# Worked Problems on a Binder for Ribosomal Protein uL23

The target is the large ribosomal subunit protein uL23 from Syntrophus aciditrophicus.

Target sequence: MTELHQIVKRMLVTEKSTLEKDEKNKYYFEVDRRANKIEIRKAVERLLKVTVDDVHVINIKGKKKRTGRIIGKRRDWKKAVVTLAQGNTIDIYHGV

Starting binder sequence: SDAALILRLMELMMEDDDDEWDEFVRANRELLEQILEEEDPEFLDRLFDEMLDDLEERIIFADSQEDYYRIQREVYEKYRRRYRRWLEERRRRQ

Predicted starting complex, target first:
Amino acid sequence: MTELHQIVKRMLVTEKSTLEKDEKNKYYFEVDRRANKIEIRKAVERLLKVTVDDVHVINIKGKKKRTGRIIGKRRDWKKAVVTLAQGNTIDIYHGV
Amino acid sequence: SDAALILRLMELMMEDDDDEWDEFVRANRELLEQILEEEDPEFLDRLFDEMLDDLEERIIFADSQEDYYRIQREVYEKYRRRYRRWLEERRRRQ
Repeated sequence: MTELHQIVKRMLVTEKSTLEKDEKNKYYFEVDRRANKIEIRKAVERLLKVTVDDVHVINIKGKKKRTGRIIGKRRDWKKAVVTLAQGNTIDIYHGV
Repeated sequence: SDAALILRLMELMMEDDDDEWDEFVRANRELLEQILEEEDPEFLDRLFDEMLDDLEERIIFADSQEDYYRIQREVYEKYRRRYRRWLEERRRRQ
């Protein structure tokens, strides 16, 4: 149980992601950089009580910024694209 | 040219090759420092921040690694055009 919250860090929610959910039943998450598709599927299914059809992962490298002598780097992270089985949804509006 | 160096820097900001970034910055350190100080540093800082923020918003909807790479290129091209437009406007004011 504790490991599941370490795998699925947060759901990525925007106005546009809400539209994608309605048409394609896809949901986007930030996940542990070390997690594989199998771990992500299990974590999503158990935490959110849904059946998952498919999981894709995208490795996103933190980008460097340089202005003069200032160097900053945004963090690296892993994104999961989760497609739910028909009849399954995740309620993204009840987080308040 | 100065513009070419800034455009290359912007391109490398979008790419995932840290070694190429480090080598480019090291090889051009003094010239880049000069250009960034002489051009409007507030404009360039804002331009770079907006480019990176735009990228981060778009990658939320990437469905694959290939989508991610395509988005990087599209964002670079968008901000490359904005930088060139700013240079043309600046030349007209001089």

The structures are computed models, and every effect on binding reported here comes from a computed interface score, not from an experiment.

## The turn between helices 3 and 4

Indicate whether Phe61Asn + Asp63Tyr raises, lowers, or preserves predicted binding to the target.

Result: Lowers it, by the prediction, so the starting design stays the best design so far. Phe61, at the end of helix 3, packs on target Lys16 and Ser17; Asn61 hydrogen-bonds to target Thr14 instead. In the loop that follows, Asp63 pairs with target Lys26 and hydrogen-bonds to target Tyr28, while Tyr63 makes only slight contacts. A likely reason is the lost negative charge opposite Lys26, though the two swaps are not separated.

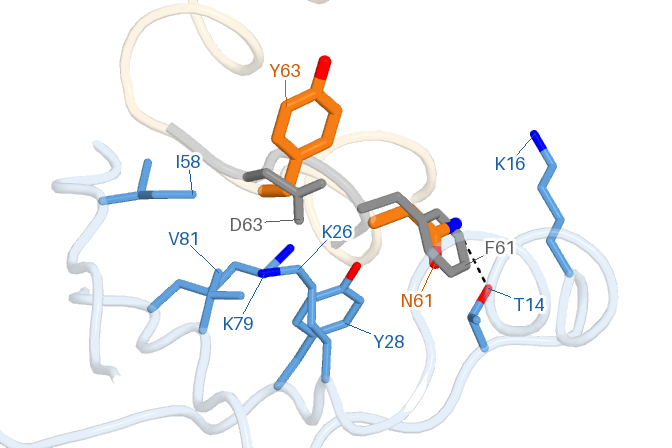
Close-up of Phe61Asn + Asp63Tyr, old side chains gray and new ones orange, with target residues including Lys16, Lys26 and Tyr28 in blue. These views use one predicted model apiece and draw its polar contacts as dashes; only those that persist from model to model count as bonds in the text.

If you have time, could you check for me whether Met14Lys + Glu33Gln + Ala62Pro + Tyr68Arg gives the target a stronger predicted partner than the best design so far?

Result: No, a far weaker one is predicted, and the mutant is dropped. The model no longer places it reliably, so its new contacts cannot be read. Before the swaps, Met14 (helix 1) and Ala62 (loop) make backbone hydrogen bonds to target Lys63 and Lys79, and Glu33 (helix 2) pairs with target Arg66. Tyr68, on helix 4, packs on target Ile58 and Ile60 and hydrogen-bonds to Lys63 and the backbone of Lys61. Arginine probably suits that last site poorly: it has no aromatic ring and brings positive charge near lysines.

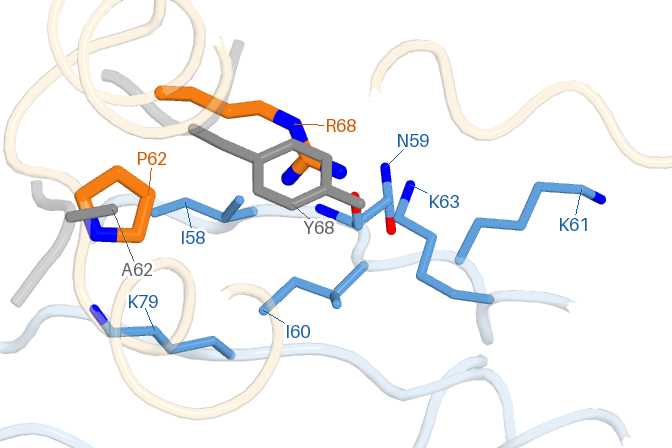
Close-up of Tyr68Arg and Ala62Pro, laid onto the earlier design's pose, with target residues including Ile58, Ile60, Lys63 and Lys79.

## Helix 2 and the faces of helices 3 and 4

Weaker or stronger, by prediction: the binder with Trp21Phe + Pro41Gln?

Result: Stronger, and this mutant becomes the best design so far. Trp21, on helix 2, packs on target Lys64 and Arg66; Phe21 keeps Lys64 and reaches target Ile71. Position 41, on helix 3, has no steady target contact before or after. Elsewhere, binder Asp18 gains a salt bridge with target Lys73 and Glu37 gains one with Arg66, while Val25 and Leu52 each lose a contact. The smaller ring may simply fit better beside Ile71, but Pro41Gln is not ruled out as a contributor.

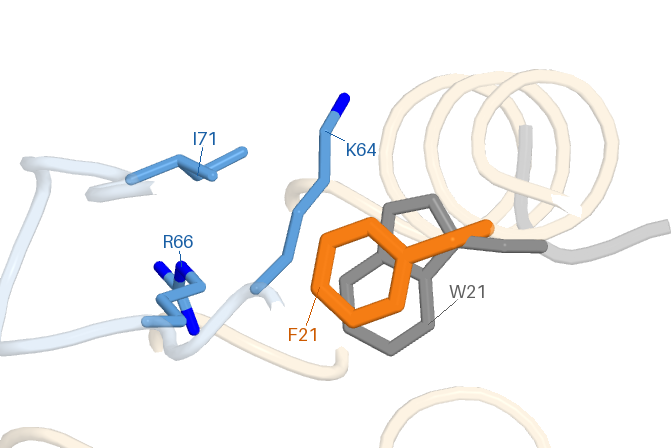
Close-up of Trp21Phe, with target Lys64, Arg66 and Ile71.

Would Asp53Glu + Ile59Val + Tyr68Asp make the binder better, as far as the model can tell?

Result: Probably not; it looks far worse, and the best design so far stands. The mutant has no trustworthy placement on the target. Asp53 (helix 3) had only a slight contact with target Arg74. Ile59, further along that helix, packed on target Ile60 and Trp77, and Tyr68 (helix 4) packed on Ile58 and Ile60. Aspartate could attract the nearby lysines, yet it cannot replace the tyrosine ring against the isoleucines, which may be the larger loss.

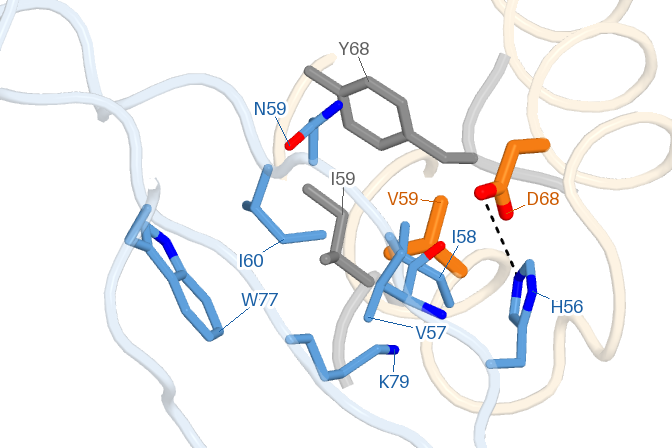
Close-up of Ile59Val and Tyr68Asp, with target residues including Ile58, Ile60, Trp77 and Lys79.

Indicate whether Val25Ala + Leu32Glu raises, lowers, or preserves predicted binding to the target.

Result: Lowers it greatly, in the model's estimate, and the swaps are not kept. Both residues lie on helix 2 and made only slight contacts, Val25 with target Arg66 and Ile71, Leu32 with Arg66. The mutant's pose is too uncertain to show what replaces them. Contacts this small do not explain so large a drop, and nothing here says which swap matters more.

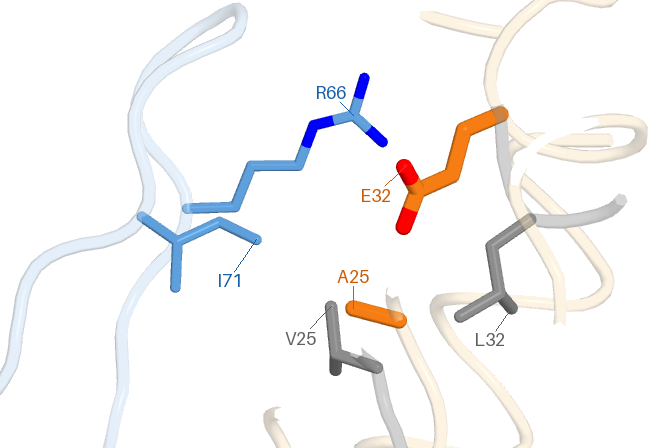
Close-up of Val25Ala + Leu32Glu, with target Arg66 and Ile71.

## Helix 1, its loop, and the residues across from them

If you have time, could you check for me whether Met13Gly + Met14Leu gives the target a stronger predicted partner than the best design so far?

Result: No, a far weaker one is expected, so nothing is carried forward. Both positions are near the end of helix 1. Met13 packs on target Lys65, whereas Gly13 only grazes Lys63 and Lys64. Leu14 retains the backbone hydrogen bond to target Lys63. Binder Glu37 also loses its salt bridge with Arg66, and Gln72 its hydrogen bond to Lys63. Glycine's missing side chain plausibly contributes, but Met14Leu is not cleared.

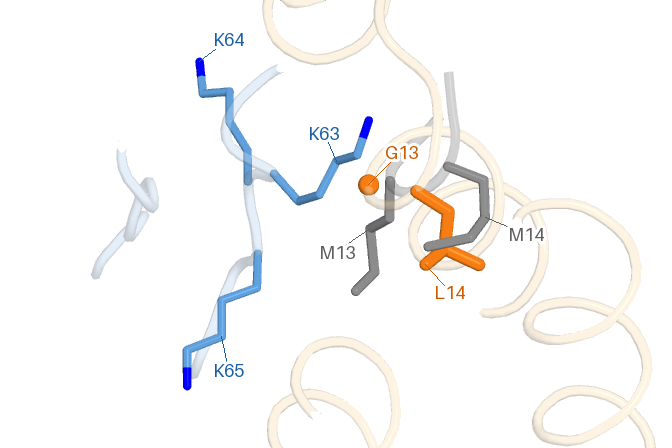
Close-up of Met13Gly + Met14Leu, with target Lys63, Lys64 and Lys65.

Weaker or stronger, by prediction: the binder with Phe61Gln + Gln72Trp?

Result: Weaker, by a wide margin, and the best design so far is unchanged. Phe61, ending helix 3, packed on target Lys16 and Ser17; Gln72, on helix 4, hydrogen-bonded to target Lys63. The new side chains cannot be located with any certainty. As with asparagine earlier, an amide at position 61 gives up the aromatic ring, a plausible cost, though Gln72Trp may share the blame.

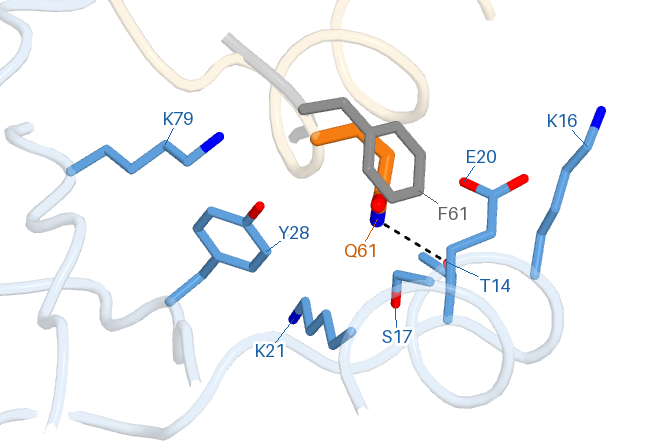
Close-up of Phe61Gln, with target residues including Thr14, Lys16 and Ser17.

Would Met14Ala + Leu36Lys + Asp45Glu make the binder better, according to the model?

Result: Probably not; it looks far worse and is set aside. Met14 (helix 1) loses its backbone hydrogen bond to target Lys63. Leu36, in the loop before helix 3, packed on target Arg66, and Lys36 holds no steady contact. Asp45 (helix 3) had slight contacts that Glu45 does not keep. Met13 and Glu37 lose contacts too, while Phe61 gains packing on the target's Glu20. A lysine facing Arg66 sets like charges together, a probable but unisolated fault.

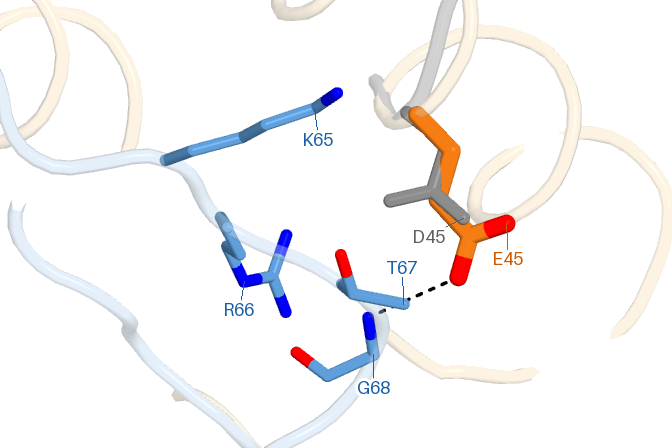
Close-up of Asp45Glu, with target Lys65, Arg66, Thr67 and Gly68.

Indicate whether Asp18Glu + Ala62Gln raises, lowers, or preserves predicted binding to the target.

Result: Lowers it greatly, by the prediction, and the earlier residues stay. Asp18 sits in the loop between helices 1 and 2, Ala62 in the loop after helix 3. Glu18 keeps the salt bridges with target Lys61 and Lys73 and packs on more lysine surface; Gln62 keeps the backbone hydrogen bond to Lys79. The visible losses are elsewhere: Glu37 leaves Arg66 and Gly68, and Tyr68 leaves Ile58. The contacts at the swapped sites therefore do not account for the fall.

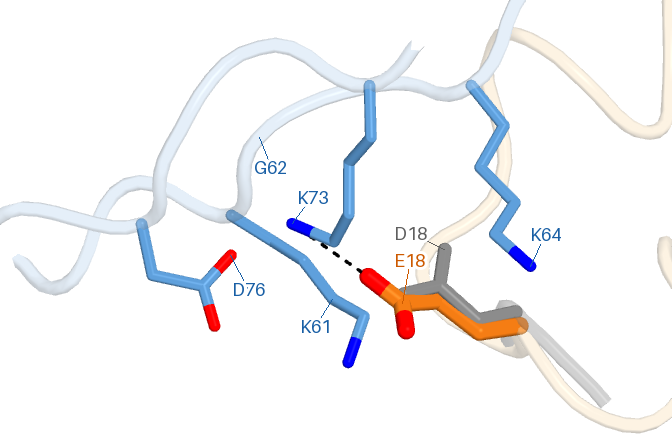
Close-up of Asp18Glu, with target residues including Lys61, Lys64 and Lys73.

## The aromatic site on helix 2 and its neighbors

If you have time, could you check for me whether Phe21Trp + Leu32Met + Ile59Ala gives the target a stronger predicted partner than the best design so far?

Result: No, a far weaker one is predicted, so Phe21, Leu32 and Ile59 remain. On helix 2, Trp21 packs on target Lys64 and Lys65 but gives up Ile71, while Met32 touches Arg66 as lightly as leucine did. On helix 3, Ala59 keeps its backbone hydrogen bond to Lys79 but loses the packing on Ile60 and Trp77. The smaller alanine probably leaves that greasy patch poorly covered, although Phe21Trp may also cost something.

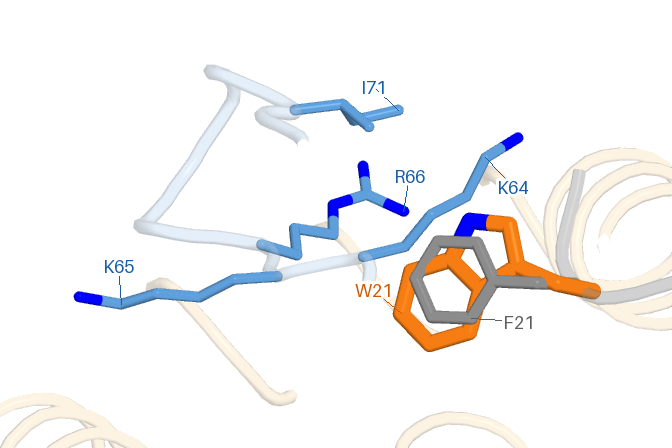
Close-up of Phe21Trp, with target Lys64, Lys65, Arg66 and Ile71.

Weaker or stronger, by prediction: the binder with Phe21Glu + Glu56Tyr?

Result: Weaker, and far so; the best design so far is kept. Phe21 (helix 2) packed on target Lys64 and Ile71. Glu56 (helix 3) packed on target Arg74 and formed a salt bridge with it. No dependable pose survives the swaps. Tyrosine has no negative charge to offer Arg74, a likely loss, while glutamate at 21 gives up the ring that met Ile71.

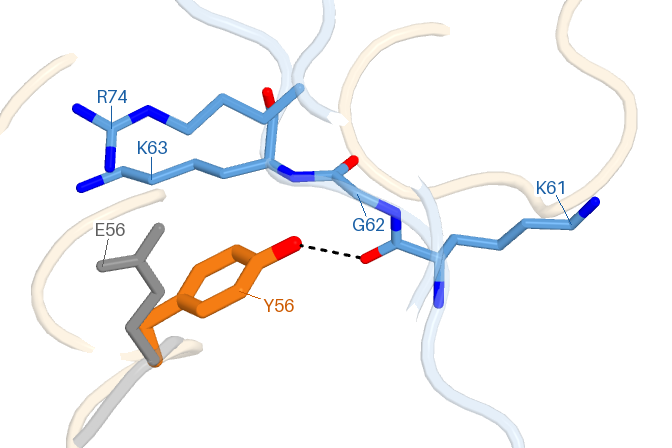
Close-up of Glu56Tyr, with target Lys61, Gly62, Lys63 and Arg74.

Would Leu32Tyr + Asp49Ile + Leu52Val + Asp63Ser make the binder better, in the model's view?

Result: Probably not; it looks far worse, and none of the four is kept. Tyr32, on helix 2, gains a hydrogen bond to target Arg66. On helix 3, Ile49 packs on Lys65 but loses aspartate's salt bridge, and Val52 keeps Lys63 while losing Lys65 and Arg74. In the loop, Ser63 loses the links to Lys26 and Tyr28. Removing two negative charges from a lysine-rich interface is a likely cause, though the swaps came together.

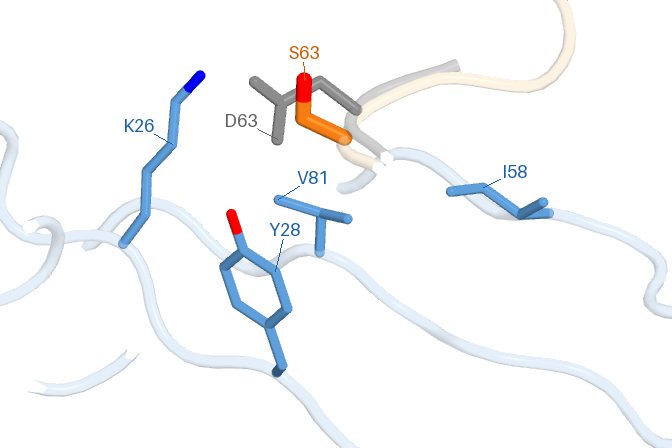
Close-up of Asp63Ser, with target Lys26, Tyr28, Ile58 and Val81.

Indicate whether Asp18Leu + Phe21Tyr raises, lowers, or preserves predicted binding to the target.

Result: Lowers it greatly, according to the model, so both original residues stay. Asp18, in the loop before helix 2, had salt bridges with target Lys61 and Lys73; Phe21, on helix 2, packed on Lys64 and Ile71. The mutant cannot be positioned securely. Leucine cannot pair with lysines, which may explain part of the drop, but the effect of Phe21Tyr is not isolated.

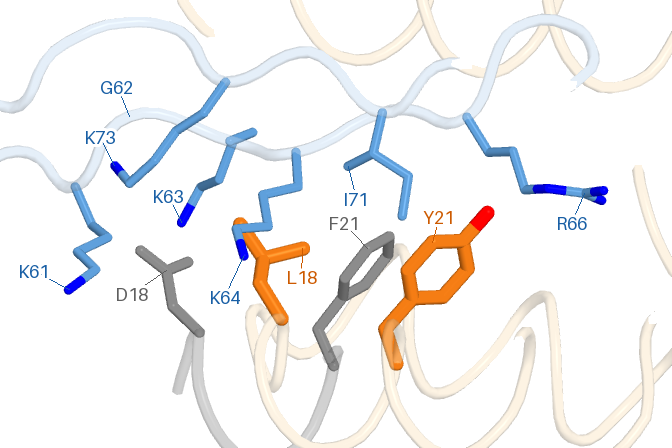
Close-up of Asp18Leu + Phe21Tyr, laid onto the earlier design's pose, with target residues including Lys61, Lys64, Ile71 and Lys73.

## Along helix 3 and into helix 4

If you have time, could you check for me whether Asp16Ala + Asp49Pro + Ile60Ala gives the target a stronger predicted partner than the best design so far?

Result: No, a far weaker one is predicted, and the mutant is discarded. Asp16, in the first loop, paired with target Lys63 and packed on Lys61. Asp49 (helix 3) paired with Lys65. Ile60, near that helix's end, packed on Thr14 and made a backbone hydrogen bond to Lys79. The model gives no clear view of what follows. Proline within a helix tends to disrupt it, so Asp49Pro is a suspect, but so are the lost charges.

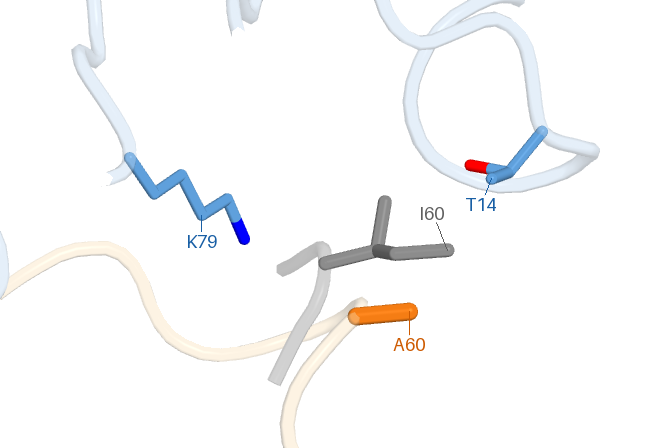
Close-up of Ile60Ala, with target Thr14 and Lys79.

Weaker or stronger, by prediction: the binder with Glu33Met + Leu55Phe + Phe61Tyr?

Result: Stronger, and all three swaps enter the best design so far. On helix 2, Met33 packs on target Arg69, where Glu33 had a salt bridge. On helix 3, Phe55 packs on Lys63 as Leu55 did, and Tyr61 packs on Thr14 and Lys16 in place of Lys16 and Ser17. Phe21 gains packing on Lys65, while Glu37 and Gln72 lose polar contacts. Tyrosine keeps the ring at 61 that asparagine and glutamine lacked, which may help; the three shares cannot be divided.

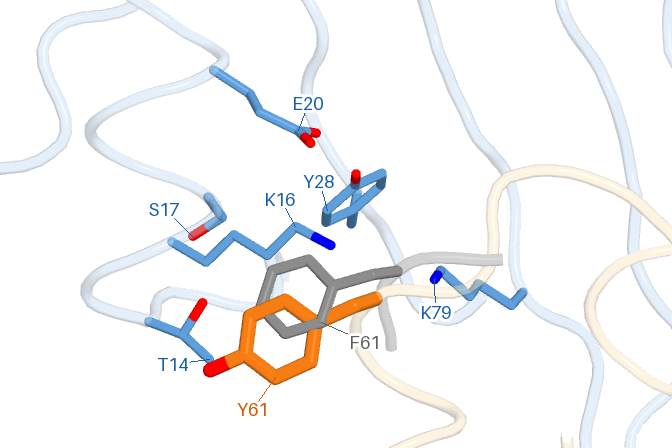
Close-up of Phe61Tyr, with target residues including Thr14, Lys16 and Ser17.

Would Asp63Ser + Gln65Trp make the binder better, on the computed evidence?

Result: Probably not; it looks far worse, and Asp63 and Gln65 are retained. Ser63, in the loop, loses the salt bridge with target Lys26 and the hydrogen bond to Tyr28, leaving faint contacts. At the start of helix 4, Trp65 packs on Ile58 and Asn59 but loses glutamine's hydrogen bond to the backbone of Asn59. New salt bridges from Glu37 to Arg69 and Asp49 to Arg74 do not rescue the score. The missing charge opposite Lys26 is again a likely factor.

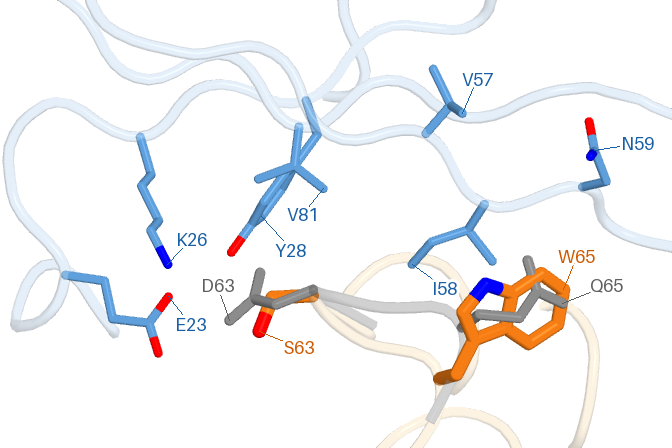
Close-up of Asp63Ser + Gln65Trp, with target residues including Lys26, Tyr28, Ile58 and Asn59.

Indicate whether Leu9Val + Glu20Asn + Leu32Glu + Leu52Ile raises, lowers, or preserves predicted binding to the target.

Result: Raises it, by the prediction, and the four swaps join the best design so far. Position 9, on helix 1, has no steady target contact either way. On helix 2, Asn20 gains a hydrogen bond to target Lys64, and Glu32 lightly touches Arg69. On helix 3, Ile52 keeps Lys63 but drops Lys65 and Arg74. Met13 and Glu15 gain backbone hydrogen bonds to Lys64, while Asp18 loses its salt bridge with Lys73. The new polar contacts at Lys64 may outweigh the losses. Leu32Glu, part of a failed pair earlier, is evidently tolerated here.

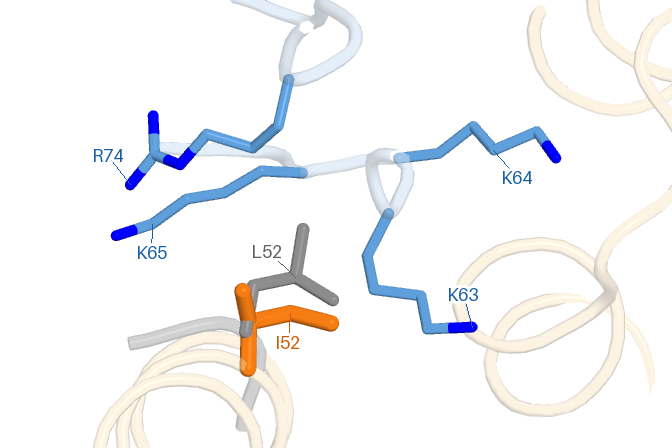
Close-up of Leu52Ile, with target Lys63, Lys64, Lys65 and Arg74.

If you have time, could you check for me whether Leu12Lys + Phe21Leu + Glu56Val gives the target a stronger predicted partner than the best design so far?

Result: No, a far weaker one is predicted, and the mutant is rejected. Leu12 (helix 1) only brushed target Lys64. Phe21 (helix 2) packed on Lys64, Gly72 and Lys73, and Glu56 (helix 3) held Arg74 by a salt bridge. The modelled placement is now unreliable. Valine cannot pair with Arg74, and a lysine at 12 adds positive charge near Lys64; either could contribute, as could the lost ring at 21.

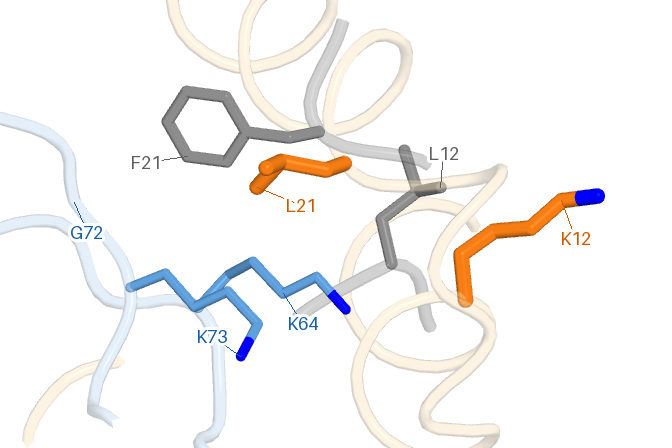
Close-up of Phe21Leu and Leu12Lys, laid onto the earlier design's pose, with target Lys64, Gly72 and Lys73.

## The final design

The overall best is the mutant that brought in Leu9Val + Glu20Asn + Leu32Glu + Leu52Ile on top of the swaps kept before it. It is predicted to bind far better than the starting design, with a confidently modelled interface.

Final binder sequence: SDAALILRVMELMMEDDDDNFDEFVRANRELEMQILEEEDQEFLDRLFDEMIDDFEERIIYADSQEDYYRIQREVYEKYRRRYRRWLEERRRRQ

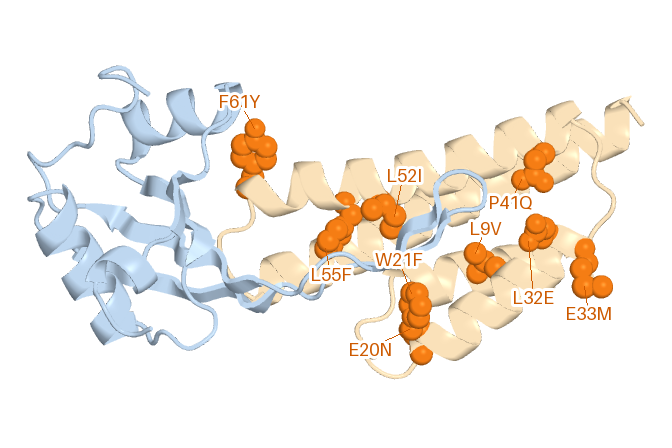
The whole final complex, target pale blue and binder pale orange, with side chains that differ from the start shown as orange spheres.

## What this target wants from a binder

The target offers a lysine- and arginine-rich surface with a few greasy patches, and the predictions favor a binder that answers both. Acidic side chains suit the basic parts: Asp16 and Asp18 near Lys61 and Lys63, Glu56 at Arg74, and Asp63 at Lys26. Every mutant that replaced one of these scored worse, though always alongside other swaps. Charge alone is not enough, since Asp18Glu kept its salt bridges and still came with a large drop.

Position 21 favors phenylalanine: tryptophan, tyrosine, leucine and glutamate all appeared in weaker-scoring combinations. Position 61 favors an aromatic ring, with tyrosine in the final design and both amides in losing mutants. Tyr68 combines a ring for Ile58 and Ile60 with polar contacts to the lysine strand, and neither arginine nor aspartate was a workable substitute. Ile59 and Ile60 are best left bulky and greasy.

Some positions look more forgiving. Position 52 accepts isoleucine, position 33 accepts methionine, and position 32 accepts glutamate, at least in the company they kept. The predictions advise against adding positive charge facing the target's lysines and arginines, putting proline within helix 3, or trimming the side chains that cover its greasy patches. Because most swaps were tried in groups, these are leanings to test one at a time, not settled rules.